# Editing a nanobody against a DUF1748-domain-containing protein

The target is a DUF1748-domain-containing protein from Agaricomycetes incertae sedis: MLGTLIHWGIDAVLLSAFLAGIRRTTGLTPKLSDVPNKDVRQLLRSYLEFGEYIFDFAVVIFGRSTSFERRS

The starting nanobody, numbered sequentially along its chain, is: QVQLQESGGGLVQPGGSLRLSCAASGSIDDYPLLGWYRQAPGKQRELVAAIDGDGEGSYADSVKGRFTISRDNAKNTVYLQMNSLKPEDTAVYYCTALDLPGPRLYWGQGTQVTVSS

A model of the two together, with the target as the first chain:
């Protein structure tokens, strides 16, 4: 049960960062204007914005790591 | 909840140096990831430096070797030492704290850095 909570937390972070990657590479992002409930819309906006920040930090941190290399 | 206040920005000639400070209203020990973003007018924001709870700094390629991030947990302050400044470094610099349990990113109000001859 404890491992399940950690797994869900990791999945949520990964999904948000993955969506940030899609936006950065294709320009595609979930259409929040179709969400009628303002509370849900704001939660989704915050979740997507958090993924952008995670992505930014990951790029900077992995860019310094000797375990990563640039591939063209 | 933490509030962040940047200081130390200003006008500097190319090749000059500035040290930015970011005072936090609460303990920065609770934030394992802290960083500095910058945003020039009409440009997307860029994370230029990050520091973890162990004090390890990481940097964007555009500032490697010129900028140094540090943290002083006793003073609840994050620093960005900027050396060999270039006109391209001109931007508003924002201190940030990434709260993973939240999840939320906290931002300061920003400090203007202008590098011009």

However plausible they look, all structures and binding effects here are computed, not measured.

## Pro103→Tyr

The starting nanobody has no reliably modelled position on the target, so Pro103, in its CDR3 loop, has no assignable partners. Should we prioritize Pro103→Tyr when choosing binders to make?

Yes, predicted binding rises sharply, and this mutant becomes the parent sequence for further edits. Tyr103 hydrogen-bonds to the backbone of target Gly9 and packs against Ala12, Val13, Tyr47 and Phe50. A hydroxyl-tipped ring probably anchors the loop by meeting both hydrophobic and polar needs.

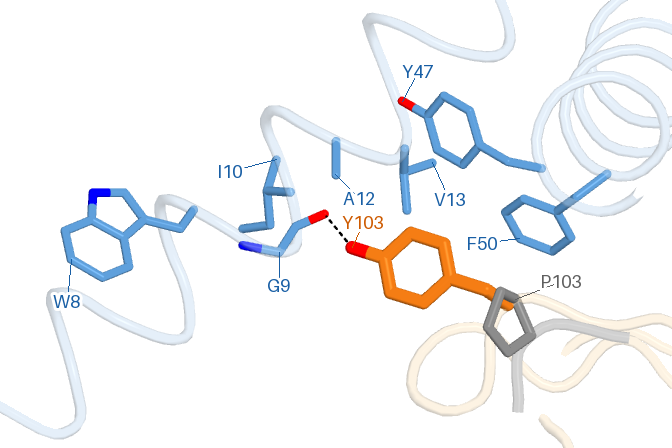
Pro103→Tyr, with the old side chain gray, the new one orange, and target residues including Gly9, Val13, Tyr47 and Phe50 blue. In every panel, a dashed line is a polar contact in that particular model; the text goes by what most predictions agree on, which may be fewer bonds.

## Ala50→Val/Gly57→Trp/Leu105→Val

In CDR2, Ala50 rests on target Phe57 and Gly57 grazes target Arg64; in CDR3, Leu105 lies against target Tyr53 and Phe57. Is the Ala50→Val/Gly57→Trp/Leu105→Val mutant a better binder than the parent sequence?

No, it is predicted to be far poorer and is dropped. No dependable complex emerges. Packing around Phe57 may be disturbed, but no single edit can be blamed.

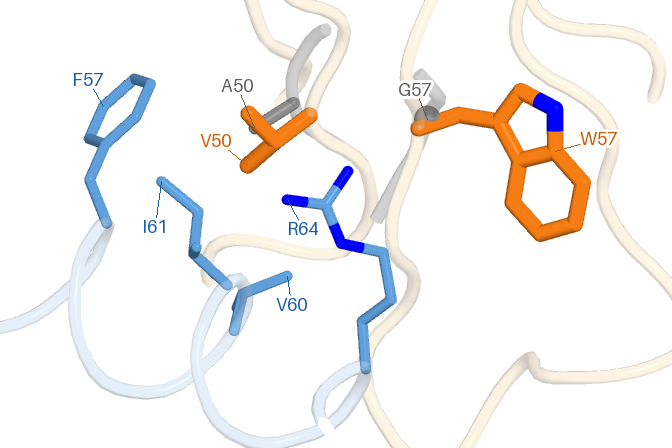
Ala50→Val and Gly57→Trp beside target Phe57, Val60, Ile61 and Arg64.

## Leu100→Trp

Leu100 in CDR3 only brushes target Val13, Phe50 and Ile54. Does Leu100→Trp favour binding or disfavour it?

It disfavours predicted binding, so leucine stays. Trp100 does settle against Val13, and the contacts leave the decline unexplained.

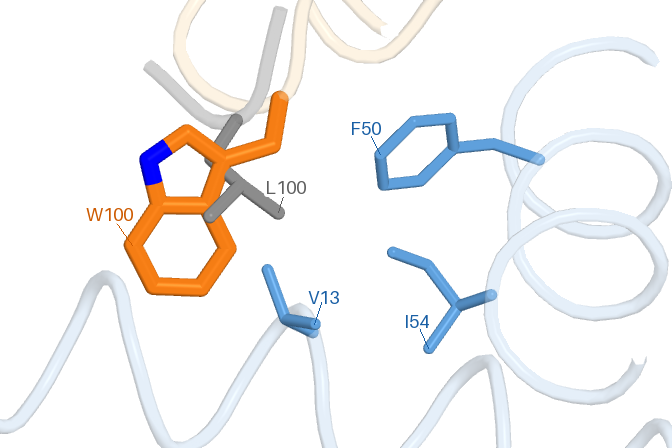
Leu100→Trp beside target Val13, Phe50 and Ile54.

## Tyr59→Trp

Tyr59 in CDR2 makes glancing contact with target Val60. Does Tyr59→Trp deserve priority?

Yes, computed binding rises, making this the parent sequence. Trp59 lies against target Arg64 and hydrogen-bonds to it through its own backbone, while binder Asp61 gains a salt bridge to the same arginine. Binder Ser58 loses its hydrogen bond to Arg64 and its packing with target Ile61, and binder Lys64 loses its bond to the backbone of target Gly63. The broad indole may hold the arginine in an arrangement worth those losses.

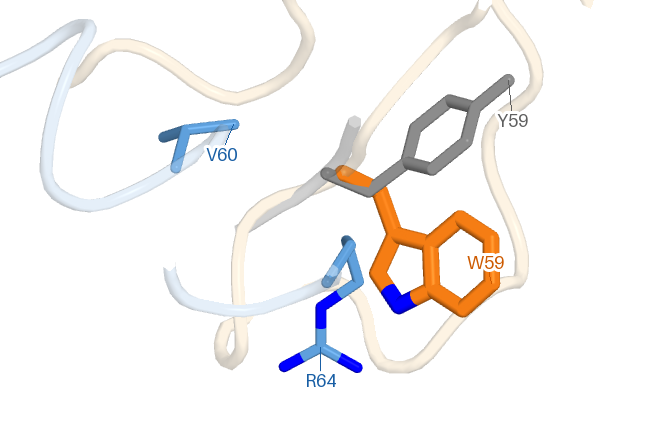
Tyr59→Trp beside target Val60 and Arg64.

## Leu33→Ile/Ala50→Ile/Tyr103→Val

Binder Leu33, in CDR1, and Ala50 both meet target Phe57, while Tyr103 occupies the site around target Gly9 and Phe50. Does Leu33→Ile/Ala50→Ile/Tyr103→Val make a better binder?

No, a much poorer one is predicted. Both isoleucines touch Phe57, and Ile50 also reaches target Val60 and Ile61, but Val103 retains only Phe50. Target Arg64 trades its bonds with binder Trp59 and Asp61 for a salt bridge with Glu56. Losing the tyrosine is a plausible cause, though it is not isolated here.

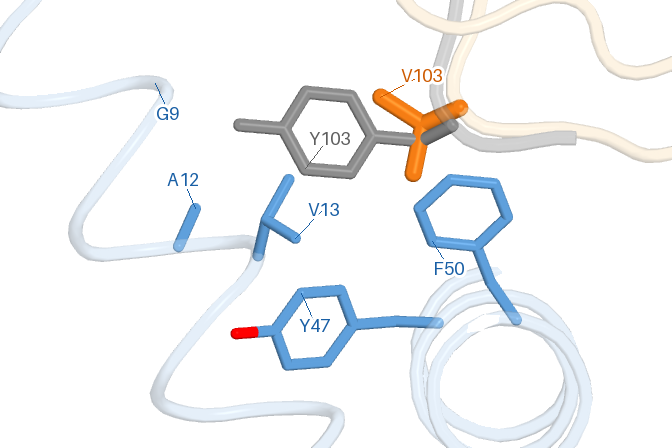
Tyr103→Val beside target Gly9, Ala12, Val13, Tyr47 and Phe50.

## Leu34→His/Asp54→Glu/Arg104→Val

Leu34 in CDR1 skims target Phe57, Asp54 in CDR2 has no lasting partner, and Arg104 in CDR3 skims target Phe50. Is binding favoured or disfavoured by Leu34→His/Asp54→Glu/Arg104→Val?

It is favoured in the prediction, and all three edits enter the parent sequence. The new residues are as peripheral as the old. Elsewhere, binder Leu33 gains target Ile61 and binder Leu98 loses Phe57. These shifts neither explain the gain nor single out an edit.

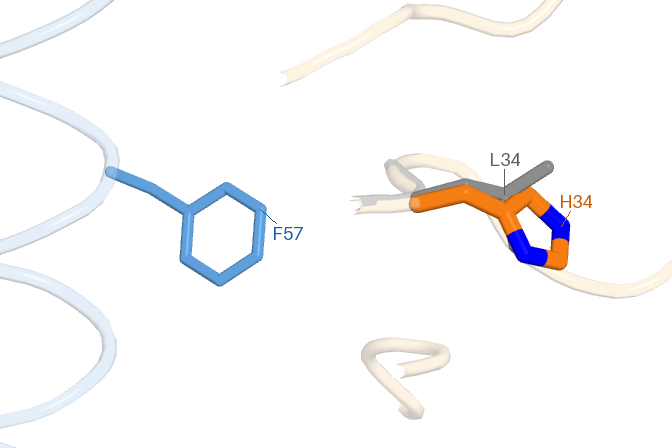
Leu34→His beside target Phe57.

## Tyr103→His

Binder Tyr103 bonds to target Gly9 amid Ala12, Val13, Tyr47 and Phe50. Should Tyr103→His be high on our list?

No, expected binding falls steeply, and tyrosine stays. The mutant cannot be placed with confidence. Histidine is aromatic but shorter and more polar, so it probably cannot both fill the hydrophobic site and reach Gly9.

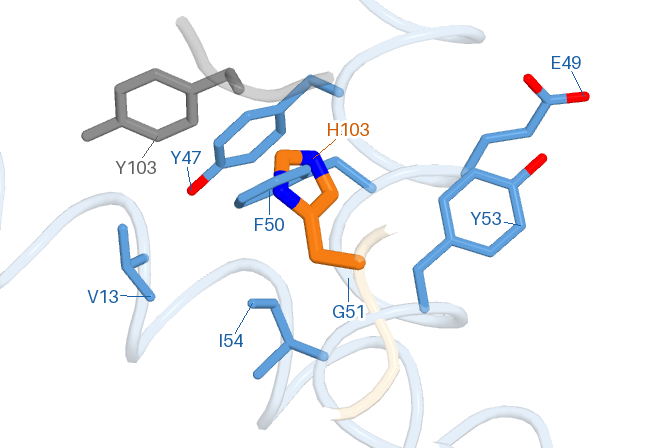
Tyr103→His overlaid on the parent sequence's pose, near target Val13, Tyr47 and Phe50.

## His34→Tyr/Trp59→Gln/Val104→Asn

Binder His34 and Val104 lightly touch target Phe57 and Phe50 respectively, while Trp59 holds target Arg64. Would His34→Tyr/Trp59→Gln/Val104→Asn outdo the parent sequence?

No, it is modelled as a far poorer binder. Tyr34 and Asn104 remain marginal, Gln59 merely grazes target Val60, and binder Asp61 loses its bridge to Arg64. Releasing that arginine likely contributes, although the other edits may share responsibility.

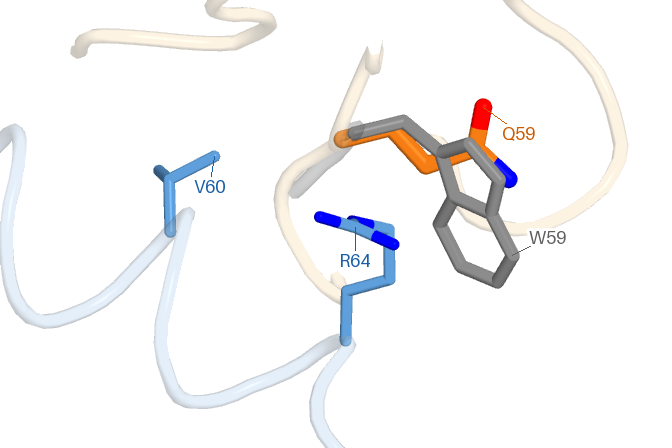
Trp59→Gln beside target Val60 and Arg64.

## Leu105→Gly

Binder Leu105 sits against the rings of target Tyr53 and Phe57. Does Leu105→Gly help binding or hinder it?

It greatly hinders predicted binding, leaving no trustworthy bound arrangement. Removing the side chain presumably leaves a hydrophobic gap and may also loosen CDR3.

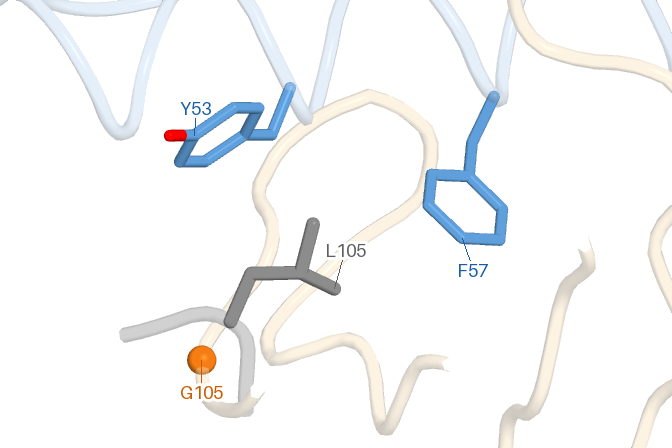
Leu105→Gly overlaid on the parent sequence's pose, near target Tyr53 and Phe57.

## Gly53→Arg/Trp59→Tyr/Val104→Arg

Gly53 in CDR2 has no consistent target contact; binder Trp59 engages target Arg64, and Val104 brushes target Phe50. Should we prioritize Gly53→Arg/Trp59→Tyr/Val104→Arg?

No, computed binding falls. Arg53 finds no stable partner, Arg104 stays peripheral, and Tyr59 just reaches target Val60. Binder Ser58 regains target Ile61, but Asp61 loses its bridge to Arg64. This largely undoes the rearrangement seen with Tyr59→Trp, which may account for some of the decline.

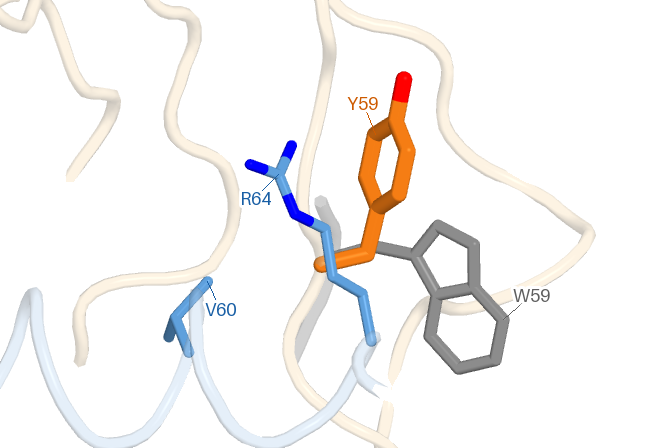
Trp59→Tyr beside target Val60 and Arg64.

## Leu105→Tyr

Leu105 in CDR3 spans target Tyr53 and Phe57. Is the Leu105→Tyr mutant the better binder?

No, it is predicted to be much poorer. Tyr105 leaves Phe57 and lies against target Glu49, Phe50 and Tyr53. Binder Tyr37 and Leu98 pick up Tyr53, and binder Arg45 forms a salt bridge with Glu49, but Leu33 loses target Ile61 and Tyr103 loses target Tyr47. The larger ring seems to shift the interface into a worse fit despite the new contacts.

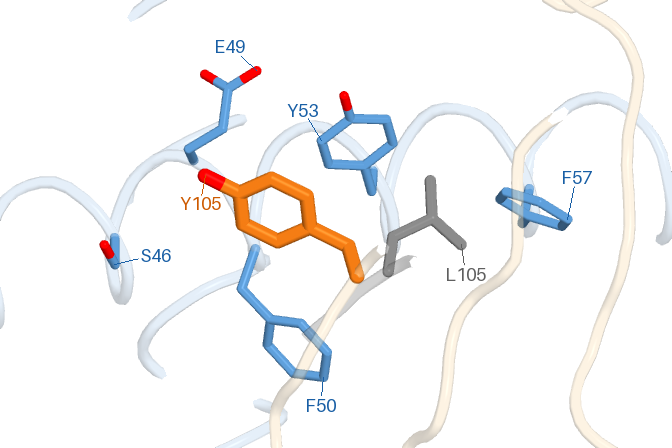
Leu105→Tyr beside target Glu49, Phe50, Tyr53 and Phe57.

## Trp59→Phe

Binder Trp59 provides packing and a backbone hydrogen bond to target Arg64. Which way does Trp59→Phe move binding?

Downward, according to the prediction. Phe59 only skims target Val60, and binder Asp61 loses Arg64. Binder Glu56 bridges to that arginine instead, while Ser58 and Lys64 recover target Ile61 and Gly63 respectively. Like tyrosine, phenylalanine apparently cannot stand in for the larger indole.

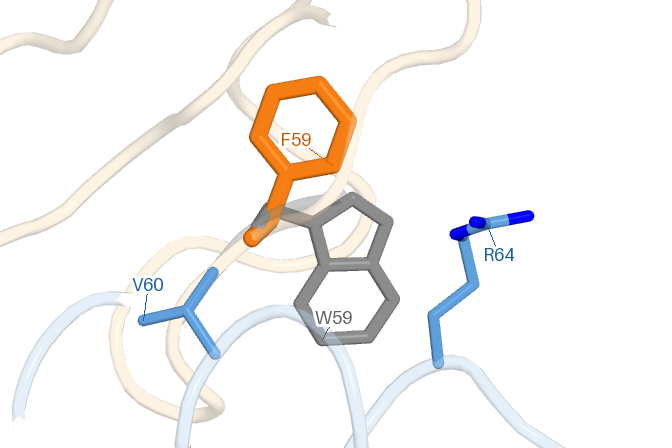
Trp59→Phe beside target Val60 and Arg64.

## Leu33→Ile/Leu98→Phe/Tyr103→Val

Binder Leu33 covers target Phe57 and Ile61, Leu98 in CDR3 covers target Phe50 and Ile54, and Tyr103 fills the site by target Gly9. Is Leu33→Ile/Leu98→Phe/Tyr103→Val one to make first?

No, predicted binding drops heavily, with no convincing placement on the target. The result fits a need for Tyr103 but cannot tell us what either leucine edit does alone.

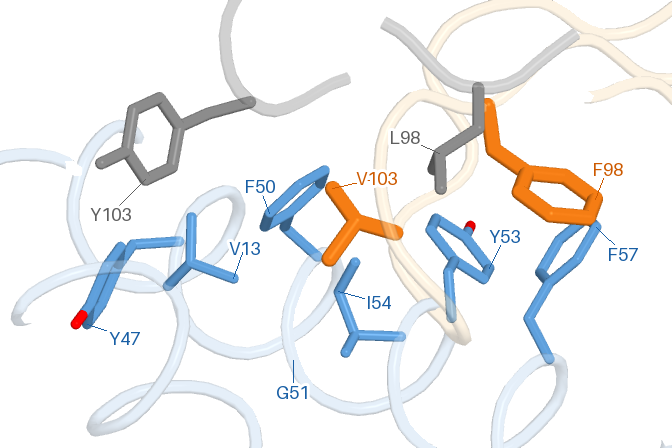
Tyr103→Val and Leu98→Phe overlaid on the parent sequence's pose, near target Val13, Tyr47, Phe50 and Ile54.

## Ala50→Ser

Binder Ala50 is tucked against target Phe57. Does Ala50→Ser improve on the parent sequence?

No, modelled binding is far weaker, and the binder's position becomes uncertain. The added hydroxyl may be costly to bury against a nonpolar ring without a hydrogen-bond partner.

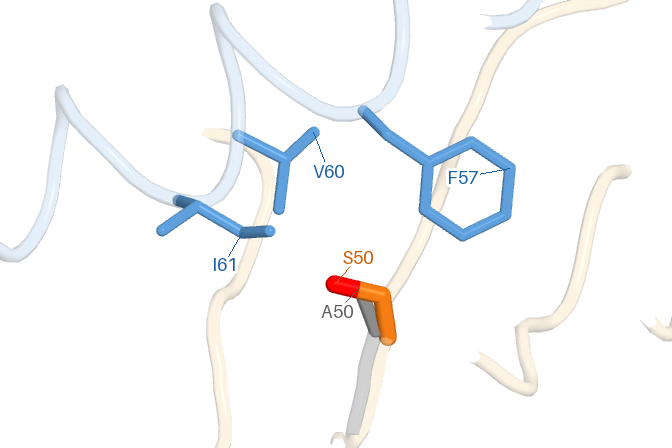
Ala50→Ser overlaid on the parent sequence's pose, near target Phe57, Val60 and Ile61.

## Ser58→His/Leu98→Ala/Asp99→Ser

Ser58 in CDR2 meets target Val60 and Arg64. In CDR3, Leu98 meets target Phe50 and Ile54, and Asp99 grazes Phe50. Does Ser58→His/Leu98→Ala/Asp99→Ser favour binding or disfavour it?

It strongly disfavours predicted binding, and no reliable complex results. Crowding at position 58 or lost hydrophobic packing at 98 could contribute, but the three edits cannot be separated.

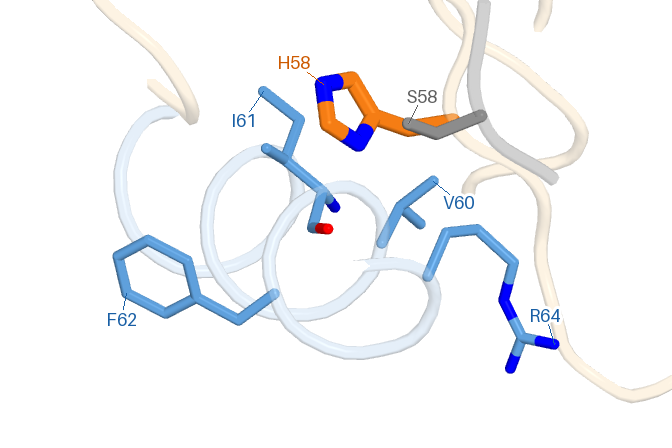
Ser58→His overlaid on the parent sequence's pose, near target Val60, Ile61 and Arg64.

## Gly35→Leu

Gly35 in CDR1 makes faint contact with target Phe57. Should we put Gly35→Leu forward?

No, expected binding falls sharply, and the mutant has no well-defined docking position. There may be no room for leucine among the residues gathered around Phe57.

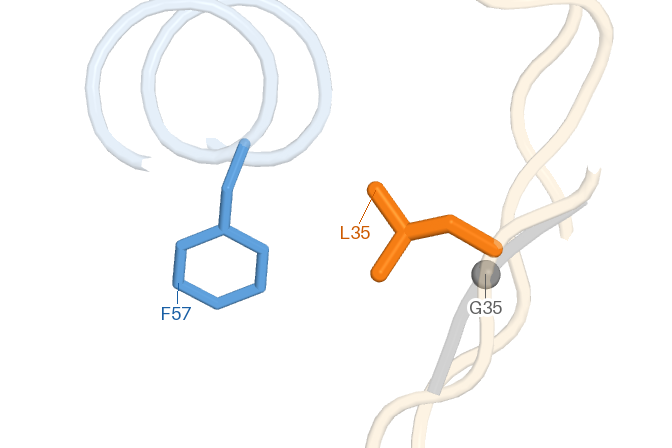
Gly35→Leu beside target Phe57.

## Trp59→Asn

Trp59 in CDR2 lies against target Arg64 and bonds to it. Is Trp59→Asn a better binder than the parent sequence?

No, it is predicted to be poorer, so tryptophan stays. Asn59 only brushes target Val60 and Arg64, and binder Asp61 again loses its bridge to Arg64. As with the other replacements here, the side chain probably offers too little surface to position the arginine.

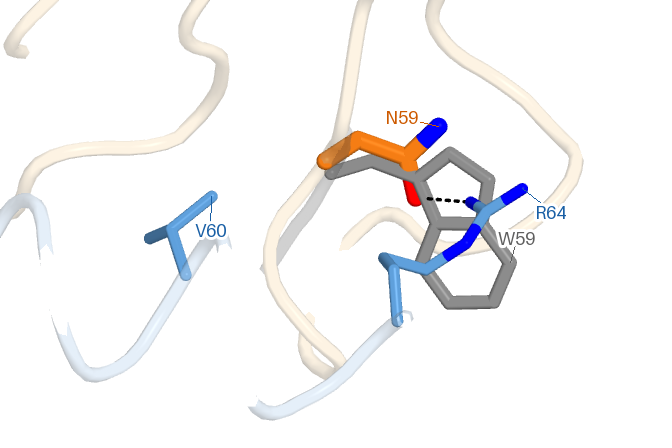
Trp59→Asn beside target Val60 and Arg64.

## What this target wants from a binder

The best design carries Leu34→His/Asp54→Glu/Tyr59→Trp/Pro103→Tyr/Arg104→Val. Its interface is confidently modelled, and it is predicted to bind far better than the start.

Its sequence is: QVQLQESGGGLVQPGGSLRLSCAASGSIDDYPLHGWYRQAPGKQRELVAAIDGEGEGSWADSVKGRFTISRDNAKNTVYLQMNSLKPEDTAVYYCTALDLPGYVLYWGQGTQVTVSS

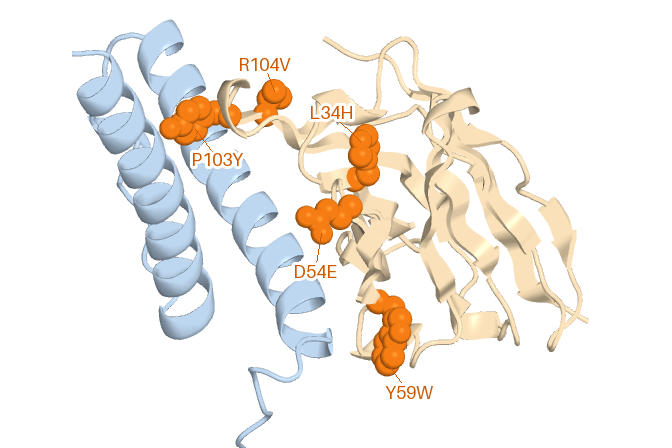
The final complex, with the target pale blue, the binder pale orange, and side chains that differ from the start as orange spheres.

The predictions favour two aromatic anchors on this largely helical site. Binder position 103 wants tyrosine, which combines hydrophobic packing with a hydrogen bond to the backbone of target Gly9. Position 59 wants tryptophan against target Arg64, with nearby binder Asp61 forming salt bridges to target Arg64 and Arg70.

Between the anchors, the favoured surface is nonpolar and closely fitted. Binder Leu33, Ala50, Leu98 and Leu105 cover target Phe50, Tyr53, Ile54, Phe57 and Ile61, though only Ala50 and Leu105 are tested singly. Binder Ser58 adds packing with target Val60 and Arg64. The unedited framework also takes part: Tyr37 hydrogen-bonds to target Asp56, Leu47 meets target Asp56, Phe57 and Val60, and Arg45 and Trp107 rest on target Tyr53.

The predictions argue against smaller residues at binder positions 59 and 103, a polar serine at 50, bulk at 35, and either removing the side chain at 105 or enlarging it to tyrosine. They favour preserving this fit over simply adding contacts.